A phenylalanine set in a surface loop is the landmark of this site on the DUF4325 domain-containing protein from Mesorhizobium sp. B2-3-4. Around it lie glycine-rich loops, a methionine and short stretches of helix, all facing a 75-residue helical minibinder. The structures and outcomes described here are computed, so each is a prediction about binding and none is a measurement.

Target sequence: MQEKTMIQFAEFTRFPGAGLREQGGYSGQQFREDILTPALRTAKETGSLVVVNLDGTMGLSTAFSREAFGGLVSRDGFTSAELKALLVIEGEDPSSSVFIKEAWEYIASAKPAAVH

Starting binder: MSKLEEFILTDKTGKNDLKELIRLSREYFKEHGAPSYKFFHLDEYEKAVNEDDEQAMHALRMIKLENKEKIKAAQ

A model of the two together, with the target as the first chain:
């Protein structure tokens, strides 16, 4: 069984709203830079998974989701293909499917960081 | 256009306005049998707004704004 790093999103914030750090605390940028990208880099090196669990979170704003997940591609150098192998986003709450789909849409549509 | 949609289109985002947003979202749910415009977990948002939780109020404002833009784009 592949090793997993579990991120309980609600421990970061229950009310994600701000995208950029300058727009407010507990932002999508902060989550990406401080928690998600470091975990994903470790998972890439060790052949493990990062699992983000949304339960206990009230929902994700578009601004938050774009910075937290789209930014993995546009800022931090991951590819969509890599993320499909490294990242799982889950939740049992009925609303979670909306936010999971949105997160993957931002990953899929984000423009890659500089090529070469 | 529903009362919720009309209110979403306003620029009203004070504390009392967020309470009104929550109230209208509940009316929408009662009338249509489903939440709309990402307004899930209304009881938790209401509790947080009543406690002056700045993160919750900011999150509601962001959701209102994104839905305002969505409604305008559909017109």
């Amino acid at each position: 069984m592949q090793e997993k790093t579990m991120i309980q999103f609600a421990e970061f914030t229950r009310f994600p709203g701000a995208g950029l750090r300058e727009q407010g605390g507990y932002s999508g940028q902060q989550f990406r830079e401080d928690i998600l990208t470091p975990a994903l880099r470790t998972a890439k090196e060790t052949g493990s998974l990062v699992v983000v669990n949304l339960d206990g979170t009230m929902g994700l704003s578009t601004a938050f989701s774009r910075e937290a997940f789209g930014g993995l591609v546009s800022r931090d150098g991951f590819t969509s293909a890599e993320l499909k192998a490294l990242l799982v986003i889950e939740g049992e709450d009925p609303s979670s499917s909306v936010f999971i789909k949105e997160a993957w849409e931002y990953i899929a549509s984000a423009k890659p960081a500089a090529v070469h | 256009m529903s009362k919720l949609e009309e209110f979403i289109l306003t620029d009203k985002t004070g504390k009392n306005d967020l309470k009104e947003l929550i109230r209208l979202s509940r009316e929408y749910f009662k009338e249509h049998g489903a939440p709309s415009y990402k307004f899930f977990h209304l009881d938790e948002y209401e509790k947080a707004v009543n406690e002056d939780d700045e993160q919750a109020m900011h999150a509601l404002r962001m959701i209102k704004l994104e839905n305002k833009e969505k409604i305008k784009a559909a017109q």

The landmark is target F15, which meets binder Y45, A48, D53, A56 and A59. The binder's third helix also lies against target M58, S95, V98 and F99, while its fourth runs from target T13 and Y26 across to T62. Each variant carries one replacement and is compared with the template, the best design up to that point.

## Tryptophan at 40

F40W, in the binder's third helix, leaves predicted binding about the same. Phenylalanine rests against target S95, V98 and F99. Tryptophan keeps S95 and F99 but lets go of V98, so the larger ring finds no new partner. The starting design remains the template.

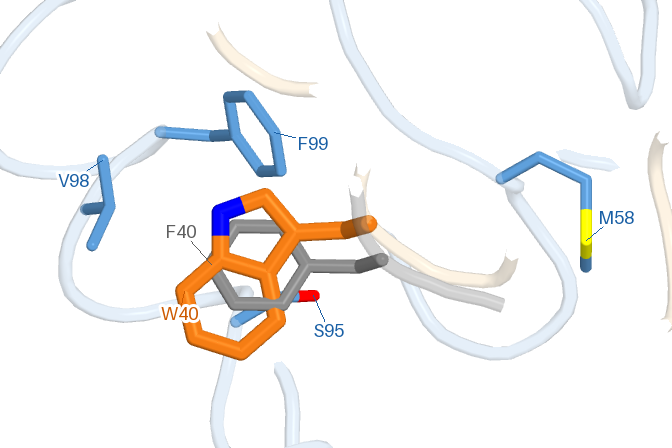
F40W beside target M58, S95, V98 and F99, with the old side chain in gray, the new one in orange and target residues in blue. Only one of the repeated predictions is pictured each time, with dashes for its possible hydrogen bonds; some don't hold up in repeat predictions, and the text doesn't count them.

## Tyrosine at 40

With F40Y, the design again ranks level with the template. Tyrosine also touches target S95 and F99 without V98, and its hydroxyl gains no hydrogen bond. The position seems to accept any of these aromatic rings, and F40 stays.

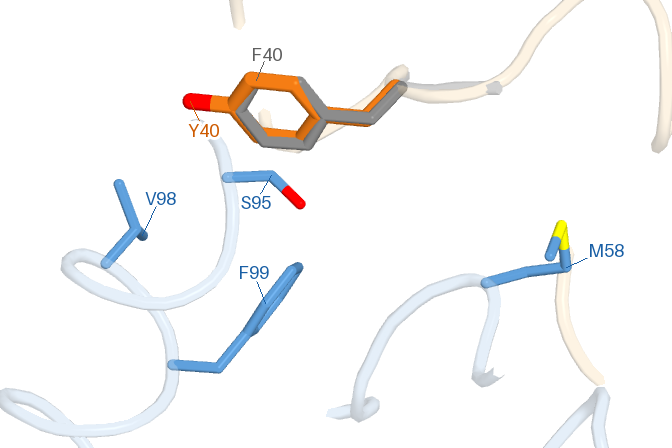
F40Y near target M58, S95, V98 and F99.

## Asparagine at 55

Q55N, in the fourth helix, makes no real difference to the modelled interaction. Glutamine hydrogen-bonds to target T13 and leans on Y26. The shorter amide gives up that bond, keeps Y26 and picks up F15, perhaps an even trade. The replacement is not adopted.

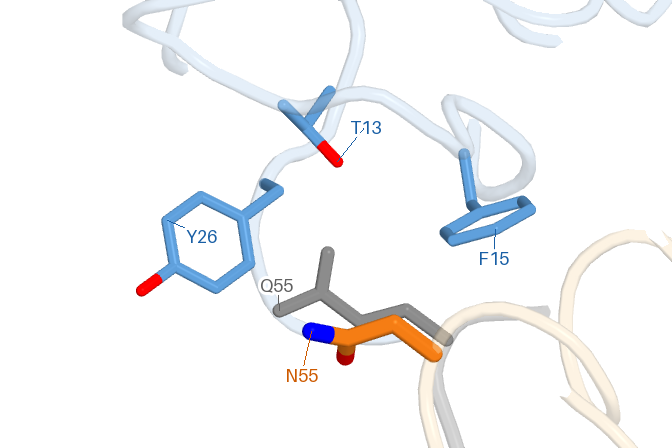
Q55N with target T13, F15 and Y26.

## Lysine at 66

The E66K variant is predicted to bind worse. Binder E66, in the fourth helix, hydrogen-bonds to the side chain and backbone of target T62 but sits close to the like charge of target E102. Reversing the charge might seem helpful, yet the variant has no reliable modelled placement. Lysine may be unable to replace those hydrogen bonds, and it is set aside.

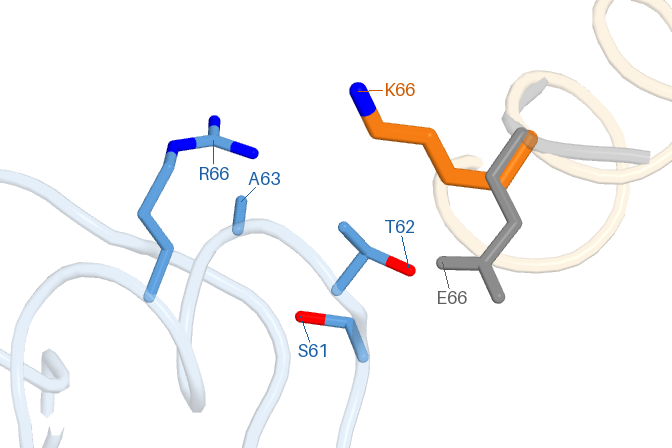
E66K laid onto the earlier design's pose, near target S61, T62, A63 and R66.

## Aspartate at 44

E44D, in the third helix, leaves the ranking essentially unchanged. Like glutamate, aspartate forms a salt bridge with target R14 and touches M58. A shorter acid apparently does the same job, and the template keeps E44.

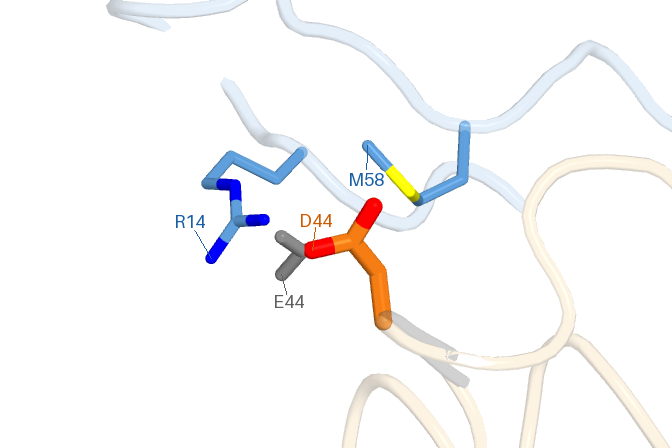
E44D beside target R14 and M58.

## Methionine at 66

The modelled interface deteriorates with E66M. Methionine removes the charge near target E102, but cannot reproduce glutamate's hydrogen bonds to T62. The binder's position becomes uncertain, so the cause can only be inferred: losing the charge seems not to make up for losing the polar tip. E66 stays.

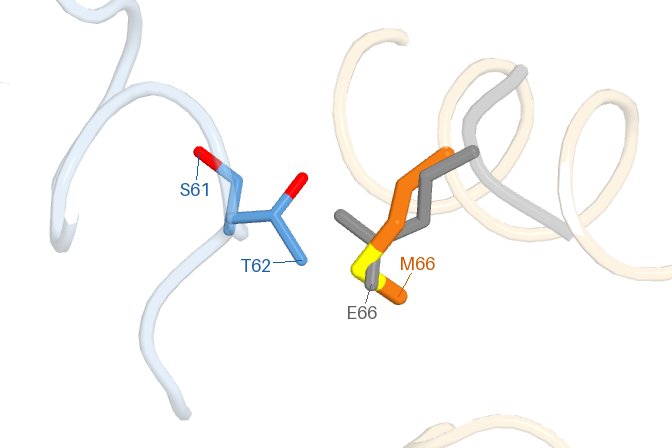
E66M next to target S61 and T62.

## Glutamine at 66

E66Q is predicted to bind better. Where glutamate bonded only to target T62, glutamine hydrogen-bonds to S61 and the backbones of G17, T62 and A63. Binder M62 also gains contact with target A18 and Q23.

An amide keeps glutamate's reach, carries no charge to oppose target E102, and can donate hydrogen bonds as well as accept them. That probably suits a spot lined with backbone groups and hydroxyls. This variant becomes the template.

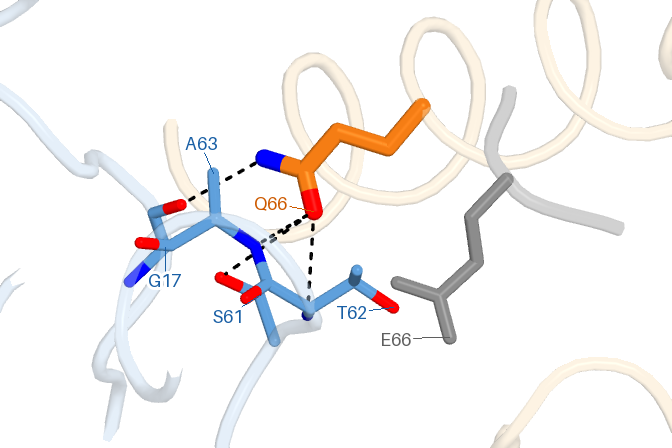
E66Q among target G17, S61, T62 and A63.

## Tryptophan at 37

The modelled interaction gets stronger with Y37W, in the third helix. Neither ring holds a steady contact with the target, and the only addition is between binder K38 and target V98. The contacts do not clearly explain the gain. W37 joins Q66 in the template.

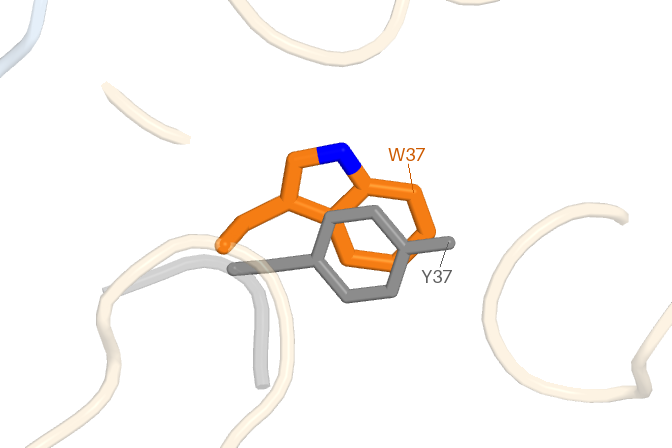
Y37W, with no target residue close enough to be drawn.

## Methionine at 56

A56M, in the fourth helix, ranks far worse. Alanine's methyl group lies directly against target F15, whereas the methionine variant cannot be placed on the target with confidence. The likely reason is crowding, since a long side chain would need space that the ring occupies. Alanine is retained.

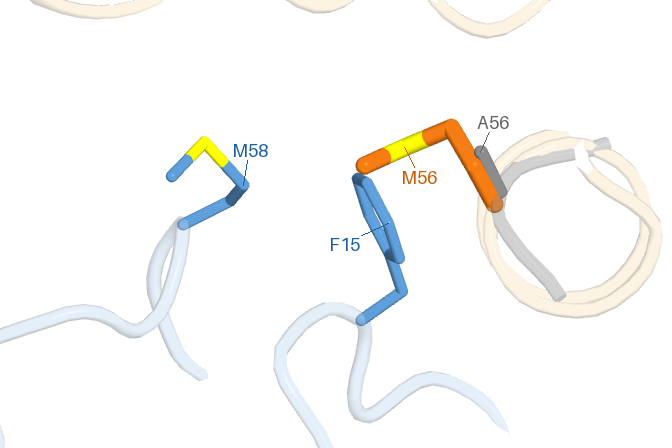
A56M laid onto the earlier design's pose, beside target F15 and M58.

## Lysine at 44

Predicted binding falls sharply with E44K. In this template's model, binder E44 touches target M58, although the salt bridge to R14 seen earlier is absent. Lysine yields no dependable arrangement of the complex. A positive charge near that arginine is a plausible cause, and glutamate stays.

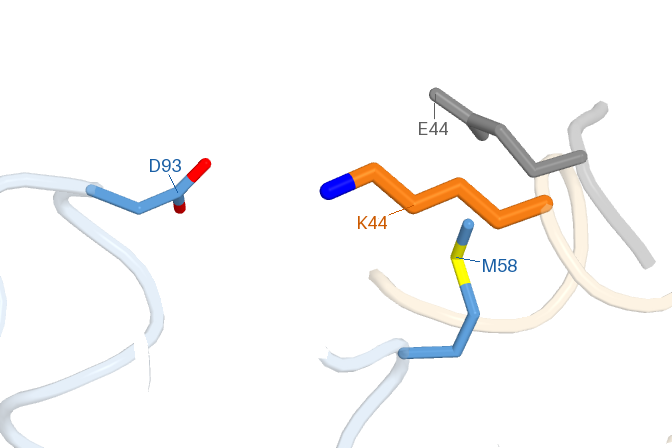
E44K near target M58 and D93.

## Isoleucine at 41

The modelled interface improves greatly with H41I, in the third helix. Histidine touches target M58 and hydrogen-bonds to S95, while isoleucine keeps only the M58 contact. Its neighbours change too: binder W37 now settles against target P94, S95 and V98, and binder K38 loses its contacts with T62, V98 and F99.

A branched hydrocarbon is a natural partner for methionine, and it may let the helix sit so that the tryptophan reaches the target. Giving up a hydrogen bond can evidently accompany a better fit. I41 enters the template alongside W37 and Q66.

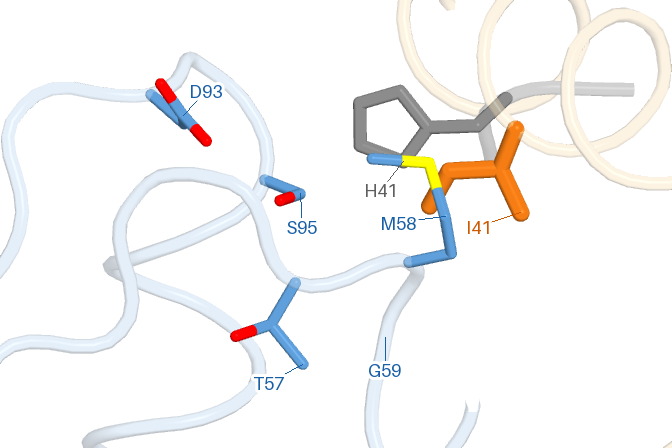
H41I with target T57, M58, G59, D93 and S95.

## Alanine at 41

I41A is predicted to bind much worse. Isoleucine covers target M58, and trimming it to a methyl group leaves the docking uncertain. This suggests that the earlier gain needs nonpolar bulk as well as the removal of histidine. The template keeps I41.

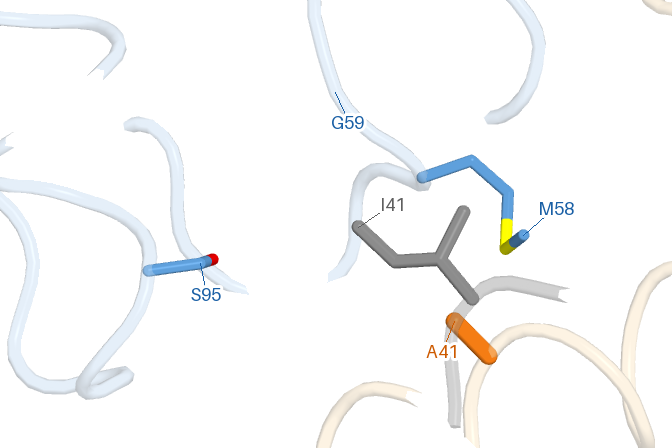
I41A near target M58, G59 and S95.

## Position 66, from glutamine to methionine

With Q66M, the modelled interaction gets far weaker. Glutamine's hydrogen bonds to target G17, S61, T62 and A63 give way to a simple contact with A18. Binder H58, M62 and K70 also lose contacts with target Q23, G17 and T62, respectively, and a new bond from binder Q55 to target Y26 does not compensate. Methionine is similar in size to glutamine, so the amide appears to be what matters. Q66 stays.

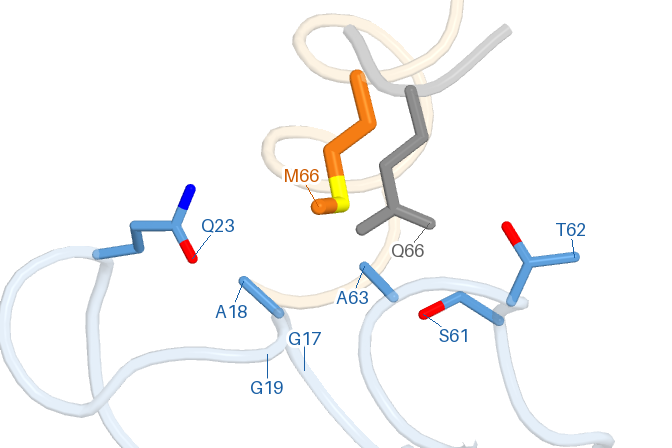
Q66M among target G17, A18, G19, Q23, S61, T62 and A63.

## Alanine at 66

Q66A ranks worse than the template. Alanine has no lasting contact where glutamine made its hydrogen bonds, and binder M62 and K70 slip away from target G17 and T62. The penalty is smaller than with methionine, perhaps because an empty polar site is less costly than one holding a nonpolar chain. Glutamine is kept.

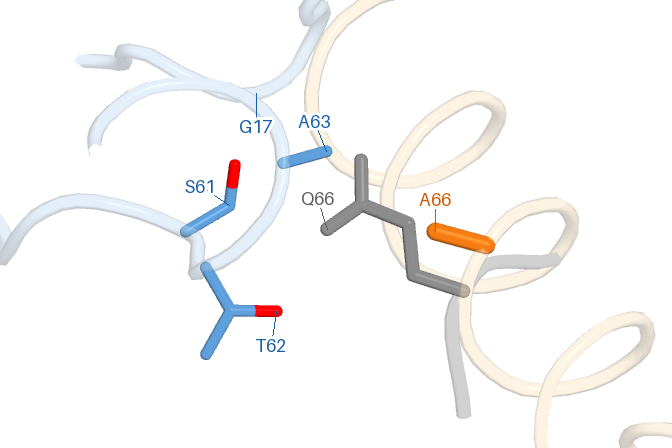
Q66A with target G17, S61, T62 and A63.

## Tyrosine at 44

The modelled interface deteriorates badly with E44Y. In this template, glutamate pairs with target R14 and touches M58; with tyrosine, no binding mode is predicted reliably. The ring lacks the negative charge and may be too bulky. Together with the aspartate and lysine variants, this points to a preference for an acid, and E44 remains.

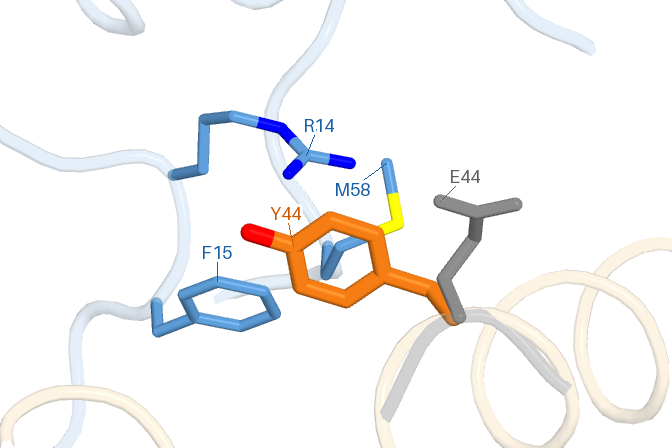
E44Y laid onto the earlier design's pose, near target R14, F15 and M58.

## Glycine at 56

A56G is predicted to bind far worse. Without alanine's methyl group, the residue only grazes target F15. Further along the helix, binder Q66 loses its bonds to target S61 and A63, and binder K70 parts from T62. Glycine probably leaves a gap at the ring and may also loosen the helix. With both a larger and a smaller residue disfavored, A56 stays.

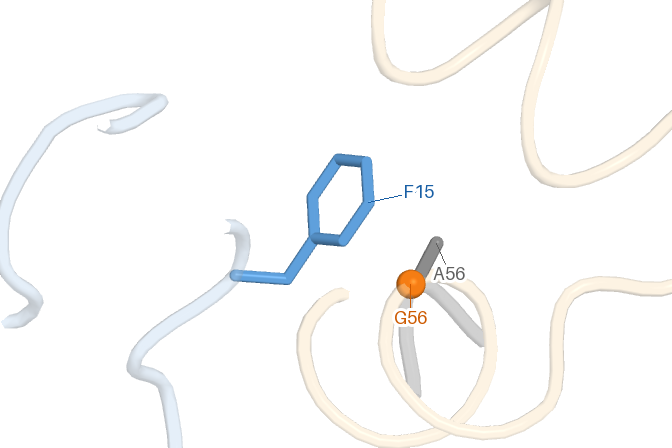
A56G beside target F15.

## What the target asks of a binder

The best design overall carries Y37W, H41I and E66Q. It ranks far better than the starting design, and its interface is modelled with confidence.

Final binder: MSKLEEFILTDKTGKNDLKELIRLSREYFKEHGAPSWKFFILDEYEKAVNEDDEQAMHALRMIKLQNKEKIKAAQ

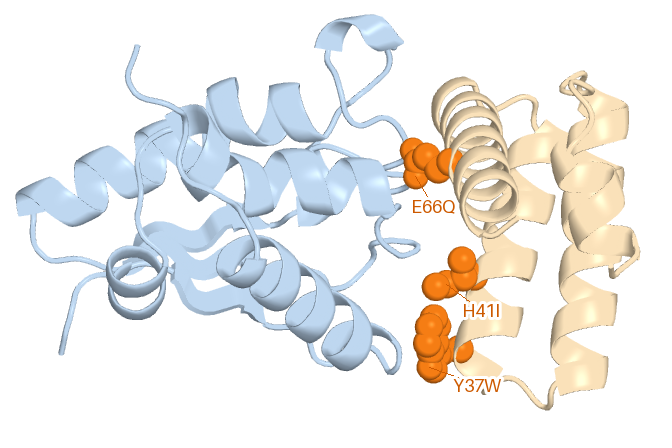
The whole final complex, with the target in pale blue, the binder in pale orange and the side chains that differ from the start as orange spheres.

The predictions favor a close nonpolar fit around target F15 and M58. Binder Y45, A48, A56 and A59 surround F15, and position 56 does best as alanine, with methionine apparently too large and glycine too small. M58 is covered by binder F40, I41, E44 and Y45. At 41, isoleucine is strongly preferred to histidine or alanine. Tryptophan is favored over tyrosine at 37, where it ends up against target P94, S95, V98 and F99.

Among the polar contacts, the predictions favor glutamine at binder 66, bonding to target G17, S61, T62 and A63, and an acid at 44, facing target R14. Positions 40 and 55 were more forgiving in the starting design, accepting other aromatic rings and a shorter amide, respectively. Binder H58, M62 and K70 add contacts along the fourth helix but were never varied.

The changes to avoid, on these predictions, are lysine or tyrosine at 44, a charged or nonpolar residue in place of the amide at 66, loss of bulk at 41, and a change of size in either direction at 56.